# Designing a nanobody against a Clostridium STAS-like protein

The target is a STAS-like domain-containing protein from an unclassified Clostridium.

Target sequence: MENEIKLFDVISSNNAETPTQGDLAYNEILPIIRDFLVKEKRFYINFENINNITTAFLNNSIGKLFFELDGKKLEELMAFRGFVNQSQVKTLRHSIANAISLSRVNYKKVSN

Starting nanobody, numbered sequentially along the chain: EVQLVESGGGLVQAGGSLRLSCVASGIELDDYRHAWYRQPPGNERDWVATISGGETDYADSVKGRFTVSRDNAKNTLYLQMNSLEPEDTATYYCWDSILDIWGQGTLVTVSS

The two are predicted to dock like this:
Amino acid sequence: MENEIKLFDVISSNNAETPTQGDLAYNEILPIIRDFLVKEKRFYINFENINNITTAFLNNSIGKLFFELDGKKLEELMAFRGFVNQSQVKTLRHSIANAISLSRVNYKKVSN
Amino acid sequence: EVQLVESGGGLVQAGGSLRLSCVASGIELDDYRHAWYRQPPGNERDWVATISGGETDYADSVKGRFTVSRDNAKNTLYLQMNSLEPEDTATYYCWDSILDIWGQGTLVTVSS
């Protein structure tokens, strides 16, 4: 079976809308994702049964990963599935693009 | 529906050049991680090049000969291949990391 995190199981809700939900999801998924990265295993975050998704939720759940973990490994190993429509995909891609851009600025400053 | 469609492959003599294109639909290619892979006949799919934001990276075997780039206005990923060698013969695929989706591939044959 593929390595997968079902977001519905993490937040116990059909709606992924608030920053607080995002922070809670982040705290739960972070150690799991860290282990996947250490083991260099591809994994999926599955959005099945999530009807509504906001950038506020995504920034605090998924976006924060790019500030804590190896962003290059996240880009290589973390993927997403289970969306009910392309609007959700667009929202996710926007949040991820912003997180990658912001984390690279901070990463480069620290590396110098 | 999200699709990646490669084109630009063909038959070329060693020392020649080709420019591959990957047109995306259903997603925007902005600062997301995208990559080119290739599958030589009878072999596994190998990583070739990655672009993420303004940063690029290349497999050692293609460094200095291949250049990956992106034109956001055309929603298109490119692979410029120079100084082609018979060992570059393969089907070339583009890849979107966020959704873990692949194009159908474009065949490049380099003859001696």

All structures and outcomes here are computed predictions, and none has been tested in the laboratory.

## Around the target's Glu75, Arg42 and Tyr44

Would you expect R33K with S52D to destabilise the binder–target complex? Yes, severely, according to the prediction, so the starting nanobody remains the best design so far. Its Arg33 in CDR1 forms a salt bridge with target Glu76 and rests against Glu75, which hydrogen-bonds with Ser52 in CDR2. The variant cannot be placed reliably. Lysine keeps the positive charge, but Asp52 may be repelled by this acidic patch.

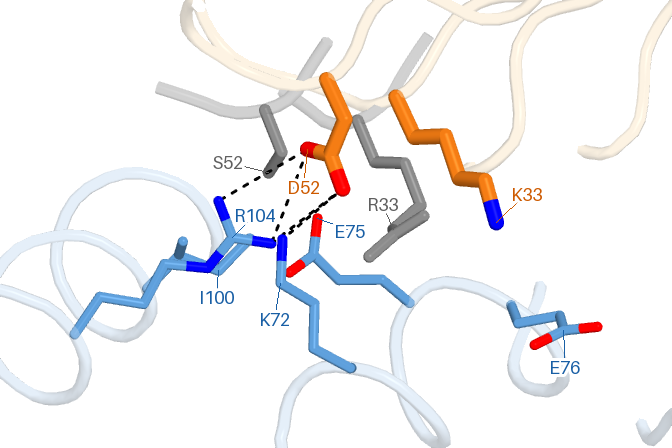
R33K and S52D near target Glu75 and Glu76, with old side chains gray, new ones orange and target residues blue. These views use one predicted model apiece and draw its polar contacts as dashes; only those that persist from model to model count as bonds in the text.

Is binding preserved with S97F and D100K, both in CDR3? No, predicted binding falls sharply. Binder Ser97 only grazes the target, whereas Asp100 makes a salt bridge with target Arg42 and a hydrogen bond with Tyr44. No dependable binding mode emerges. Lysine would set like charges together, and phenylalanine may crowd the loop.

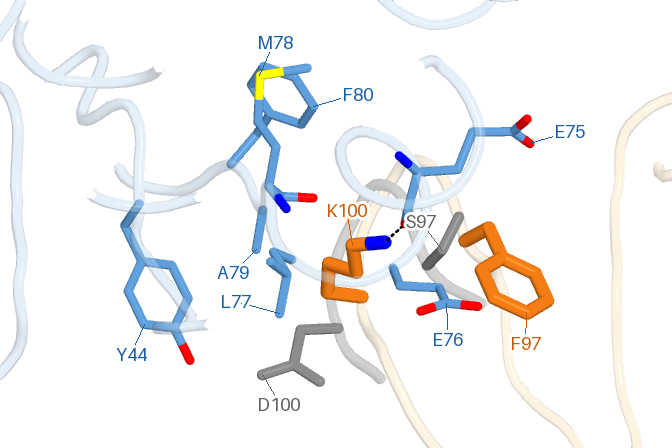
S97F and D100K near target Tyr44, Glu75, Met78 and Ala79.

If Y32R and D100F were made, would you call the result a stronger or weaker binder? Much weaker, as modelled. Tyr32 in CDR1 lies against target Arg93 and Ala97 and hydrogen-bonds to that helix's backbone. The variant's position is uncertain. Arginine might be repelled by Arg93, while phenylalanine cannot replace binder Asp100's polar bonds.

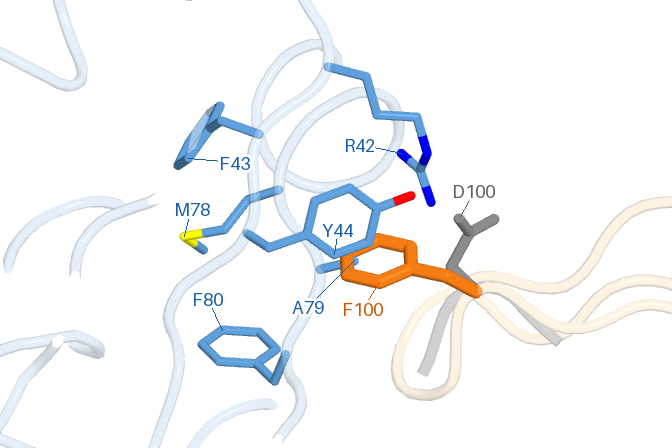
D100F, laid onto the earlier design's pose, near target Arg42 and Tyr44.

Would R33S with G53N destabilise the complex? No, predicted stability stays about the same, and neither substitution is kept. Binder Ser33 gives up the salt bridge to target Glu76 but hydrogen-bonds to Glu75. In CDR2, Asn53 rests against target Arg104, which glycine only brushed. The salt bridge therefore seems replaceable, at least alongside these new contacts.

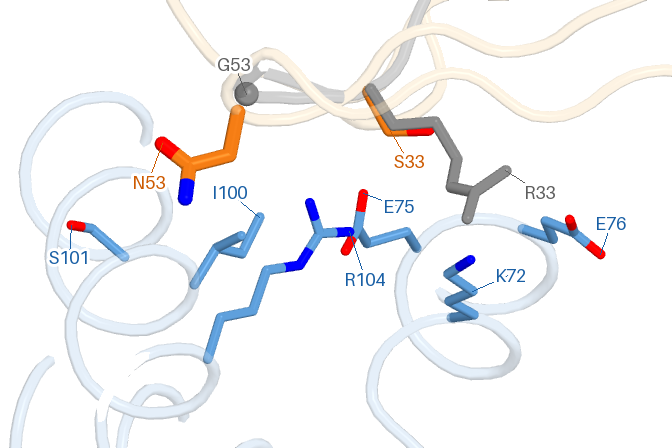
R33S and G53N near target Glu75, Glu76 and Arg104.

Does the G26L and D100R variant preserve binding? No, predicted binding is greatly reduced, with no reliable placement. Gly26 in CDR1 only skims target Gln86, but leucine could restrict the loop's backbone. Arginine at binder position 100 also puts a positive charge where target Arg42 had an acidic partner.

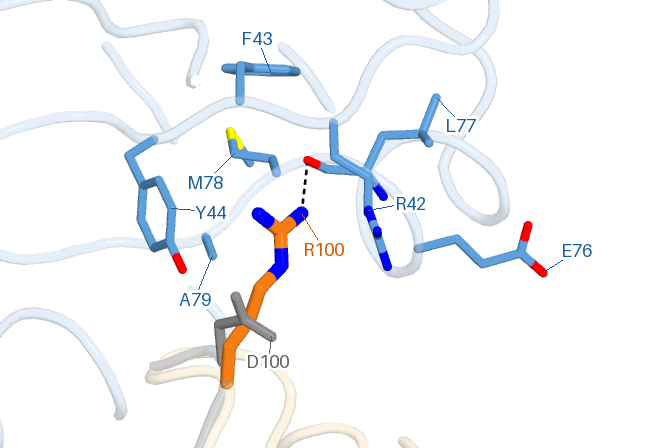
D100R near target Arg42 and Tyr44.

Would E55Y with D100M give a stronger or weaker binder? A far weaker one is predicted, with no clear binding mode. Glu55 in CDR2 has only slight contact with target Lys72. Methionine is flexible and uncharged, so merely avoiding repulsion at binder position 100 may not be enough: Arg42 and Tyr44 still lose their polar partner.

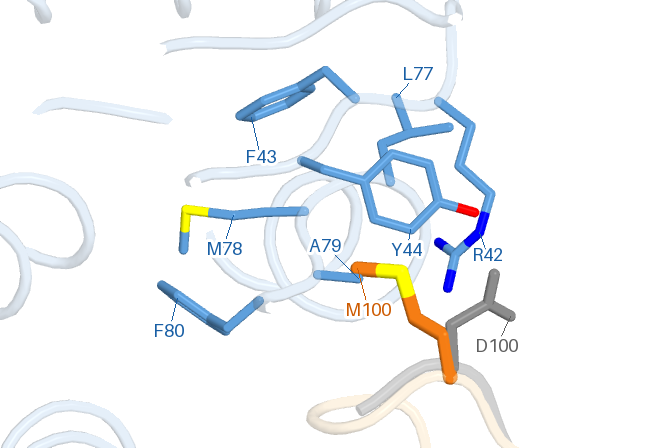
D100M, laid onto the earlier design's pose, near target Arg42 and Tyr44.

## The target's Phe80 strand and its surroundings

Would you expect S52K with I98L to destabilise the complex? Yes, it is likely destabilised. Binder Lys52 turns the hydrogen bond with target Glu75 into a salt bridge. In CDR3, Leu98 keeps the backbone bond to target Phe80 but touches Leu92 instead of Ile96. Although binder Asp30 gains a salt bridge to target Arg93, binder Tyr32 loses its hold on Arg93 and Ala97. New charge pairs do not guarantee a better design.

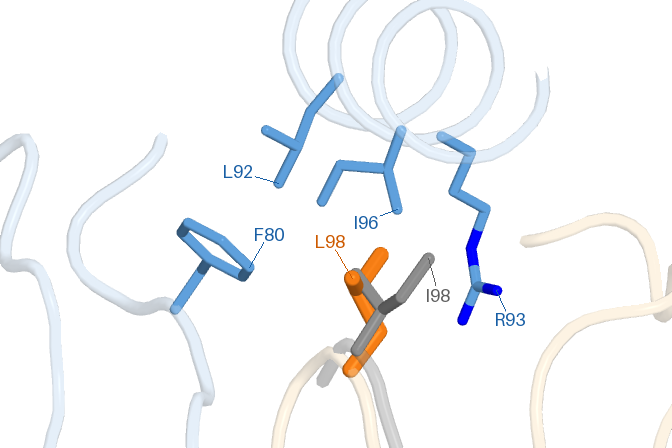
I98L among target Phe80, Leu92, Arg93 and Ile96.

Is binding preserved with R33Y and L99V? No, it is predicted to decline. Binder Tyr33 lies against target Glu75 but loses Glu76, and Val99 in CDR3 still meets target Val89. New contacts, including a salt bridge from binder Asp57 to target Lys72, apparently fail to compensate. Binder Ile98 also stops nestling against target Phe80, and Tyr32 loses its bond to the Arg93 backbone.

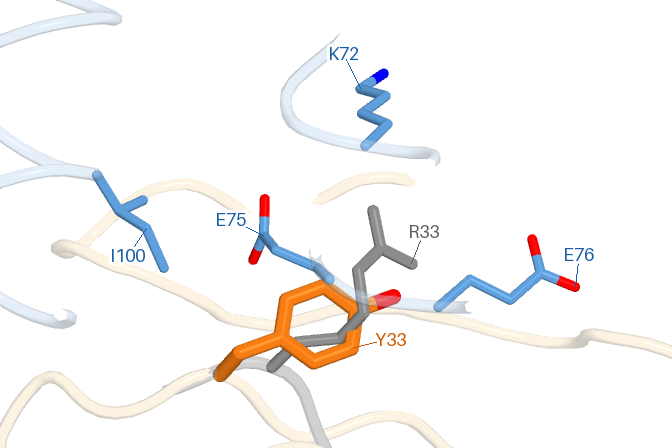
R33Y near target Lys72, Glu75 and Glu76.

With Y32G and L99F, would you call the binder stronger or weaker? Much weaker in the prediction, which leaves its placement unresolved. Glycine removes the binder side chain covering target Arg93 and Ala97, and phenylalanine may be too bulky where Leu99 meets target Val89. Either could be responsible.

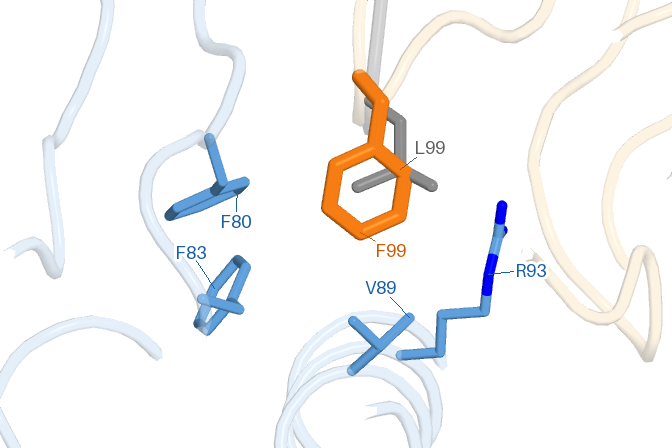
L99F near target Phe80, Phe83, Val89 and Arg93.

Would G54V with D100F destabilise the complex? Yes, a large loss of stability is predicted, without a trustworthy pose. Gly54 in CDR2 has no consistent target contact, though valine could strain its loop. Every replacement of binder Asp100 has fared badly despite different accompanying substitutions, which suggests that its bonds to target Arg42 and Tyr44 matter.

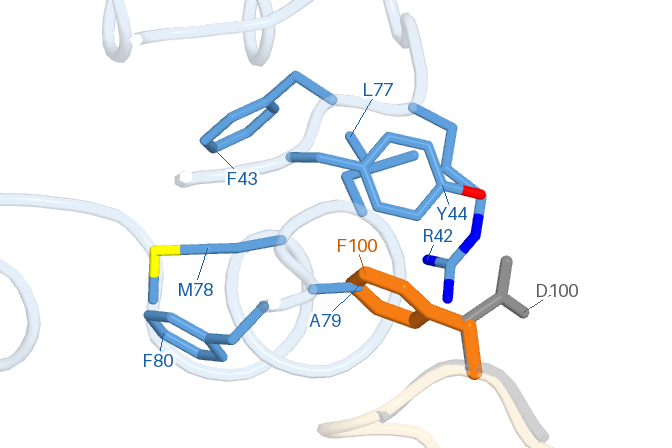
D100F, laid onto the earlier design's pose, beside target Arg42, Tyr44 and Ala79.

Is binding preserved in the E55D and I98A variant? It is predicted to be preserved and improved, making this the best design so far. Binder Asp55 forms a salt bridge with target Lys72, which the longer glutamate only grazed. Ala98 gives up target Arg93 and Ile96 but keeps both its backbone bond and its close contact with Phe80. Binder Ser97 gains a hydrogen bond to target Arg42, while Tyr32 loses some hold on the helix. A smaller side chain may let CDR3 settle, though the new salt bridge could equally explain the gain.

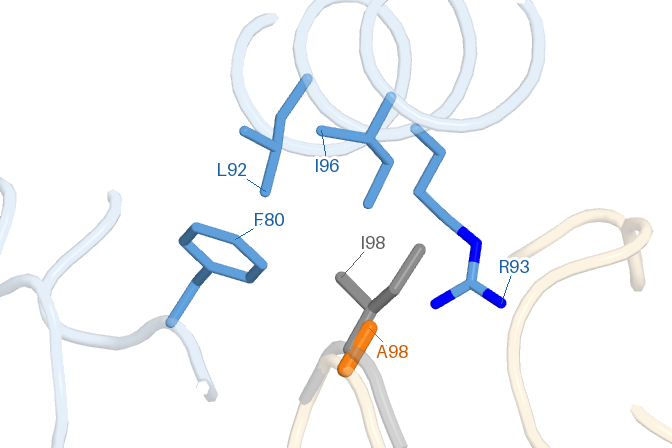
I98A among target Phe80, Leu92, Arg93 and Ile96.

Would adding I27F and S97I make a stronger or weaker binder? Weaker, by prediction. Phe27 in CDR1 rests against target Arg93, as isoleucine did. Binder Ile97 keeps a backbone bond to target Arg42 and touches Glu76, but lacks the serine hydroxyl that bonded to Arg42 and the Glu75 backbone. Binder Arg33 also loses a backbone bond to Glu75. This spot probably suits a small polar residue.

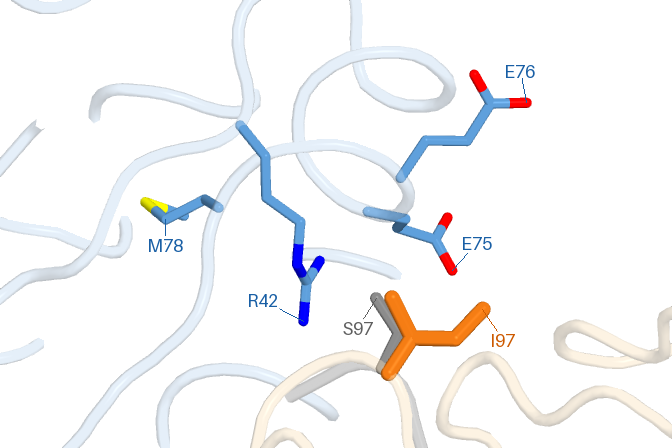
S97I near target Arg42, Glu75, Glu76 and Met78.

## The target's Arg93 helix and acidic patch

Would you expect D30R with G54D to destabilise the complex? No, it is likely stabilised, and both substitutions join the best design so far. In CDR1, Arg30 brushes target Ala97 and Asn98, where aspartate brushed Arg93 and Ala97. Binder Asp54 makes no lasting contact. These contacts explain little, but the effect may be indirect: binder Tyr32 now bonds to the backbone of target Arg93 and Ala97 and again lies against Ala97, although Arg33 loses its backbone bond to target Glu75.

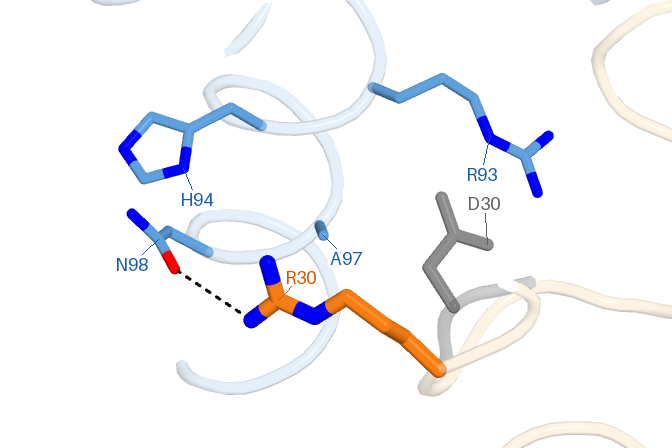
D30R near target Arg93, His94, Ala97 and Asn98.

Is binding preserved with G53F and D96N? No, predicted binding drops steeply, and the variant has no convincing placement. Asn96 in CDR3 resembles aspartate in shape but lacks the charge for its salt bridge with target Arg93. That loss is a plausible cause, as is a bulky ring at binder position 53, near target Arg104.

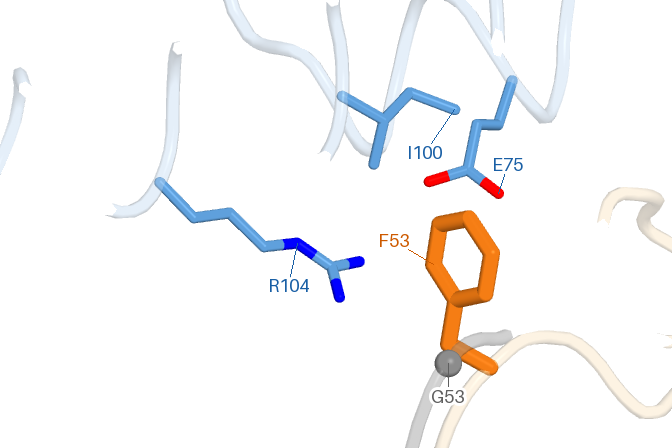
G53F near target Glu75, Ile100 and Arg104.

If E28D and Y32L were made, would the binder be stronger or weaker? Stronger, as computed, so this becomes the best design so far. In CDR1, Asp28 keeps glutamate's backbone bond to target Arg93. Leu32 retains contact with target Arg93, Ile96 and Ala97, giving up Ile100 and tyrosine's hydrogen bonds. Binder Arg30 gains a hydrogen bond to target His94, while binder Asp31 loses one to Arg104. Nonpolar contact may be what this helix face chiefly needs, though neither substitution is tested alone.

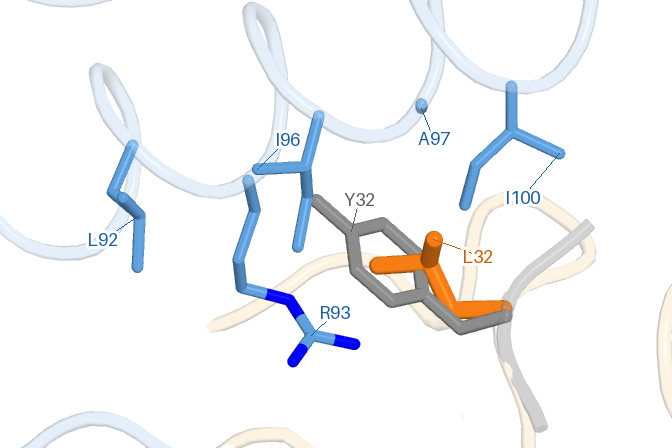
Y32L among target Leu92, Arg93, Ile96, Ala97 and Ile100.

Would L32V with R33Y destabilise the complex? Yes, predicted stability falls substantially. Binder Val32 still touches target Arg93 but no longer reaches Ile96 or Ala97, and binder Arg30 loses its bond to His94. Tyr33 contacts target Glu75 and Glu76, as arginine did, but offers them no positive charge. Both shorter reach and lost attraction may contribute.

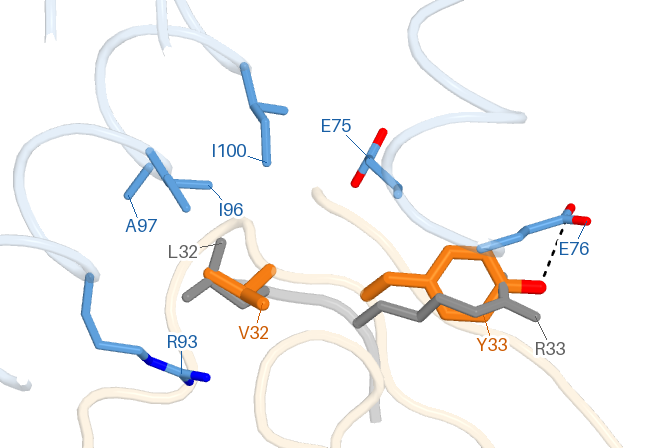
L32V and R33Y near target Glu75, Glu76, Arg93, Ile96 and Ala97.

Does binding survive D28T with S52P? It is predicted to weaken. Binder Thr28 keeps the backbone bond to target Arg93, which needs no particular side chain. Pro52, however, cannot donate serine's hydrogen bond and only skims target Glu75. That is the more visible cost, although losing the charge at binder position 28 may also matter.

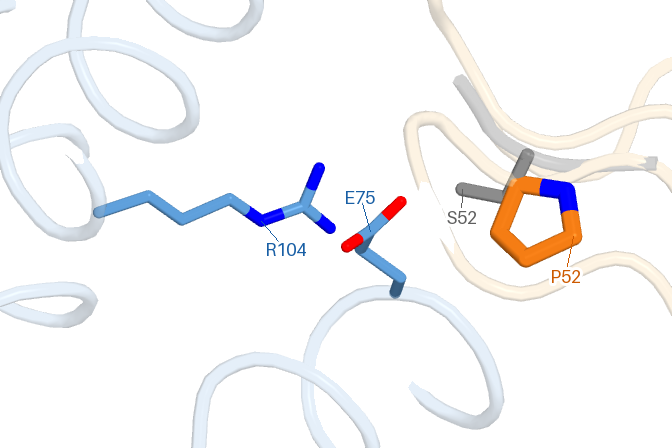
S52P near target Glu75 and Arg104.

Would G26L with R33I give a stronger or weaker binder? Far weaker, in the prediction. Binder Leu26 presses against target Gln86, which glycine only grazed, and Ile33 still contacts target Glu75 and Glu76. Binder Arg30 loses its bond to target His94. Leucine may distort CDR1, and nonpolar isoleucine is probably a poor neighbour for acidic side chains.

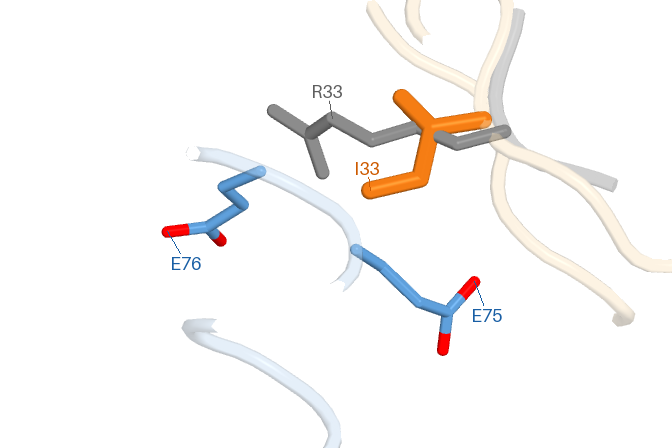
R33I beside target Glu75 and Glu76.

## The whole interface

The best design overall carries E55D, I98A, D30R, G54D, E28D and Y32L. It has a confidently modelled interface and is predicted to bind far better than the starting nanobody.

Final sequence: EVQLVESGGGLVQAGGSLRLSCVASGIDLRDLRHAWYRQPPGNERDWVATISGDDTDYADSVKGRFTVSRDNAKNTLYLQMNSLEPEDTATYYCWDSALDIWGQGTLVTVSS

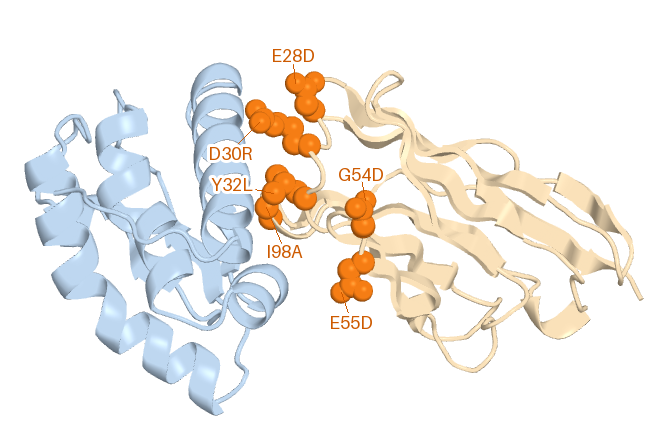
The final complex, with the target pale blue, the binder pale orange and side chains that differ from the start shown as orange spheres.

Because the substitutions come in pairs, preferences at single positions are inferences. In CDR3, the predictions favor Asp100 facing target Arg42 and Tyr44, and Asp96 facing target Arg93. Between them, they favor a small polar Ser97 and a compact Ala98 whose backbone bonds to target Phe80, with Leu99 against target Val89.

In CDR1, they favor leucine at position 32, long enough to span target Arg93, Ile96 and Ala97, supported by Ile27 and the Asp28 backbone at Arg93 and by Arg30 at His94. The target's Glu75 and Glu76 seem to prefer arginine or serine at binder position 33 and serine at 52.

The predictions argue against removing either CDR3 aspartate, enlarging Ser97, shrinking position 32 below leucine or putting leucine in place of Gly26. They also disfavor offering the target's acidic patch another acid, an aromatic ring or a nonpolar side chain.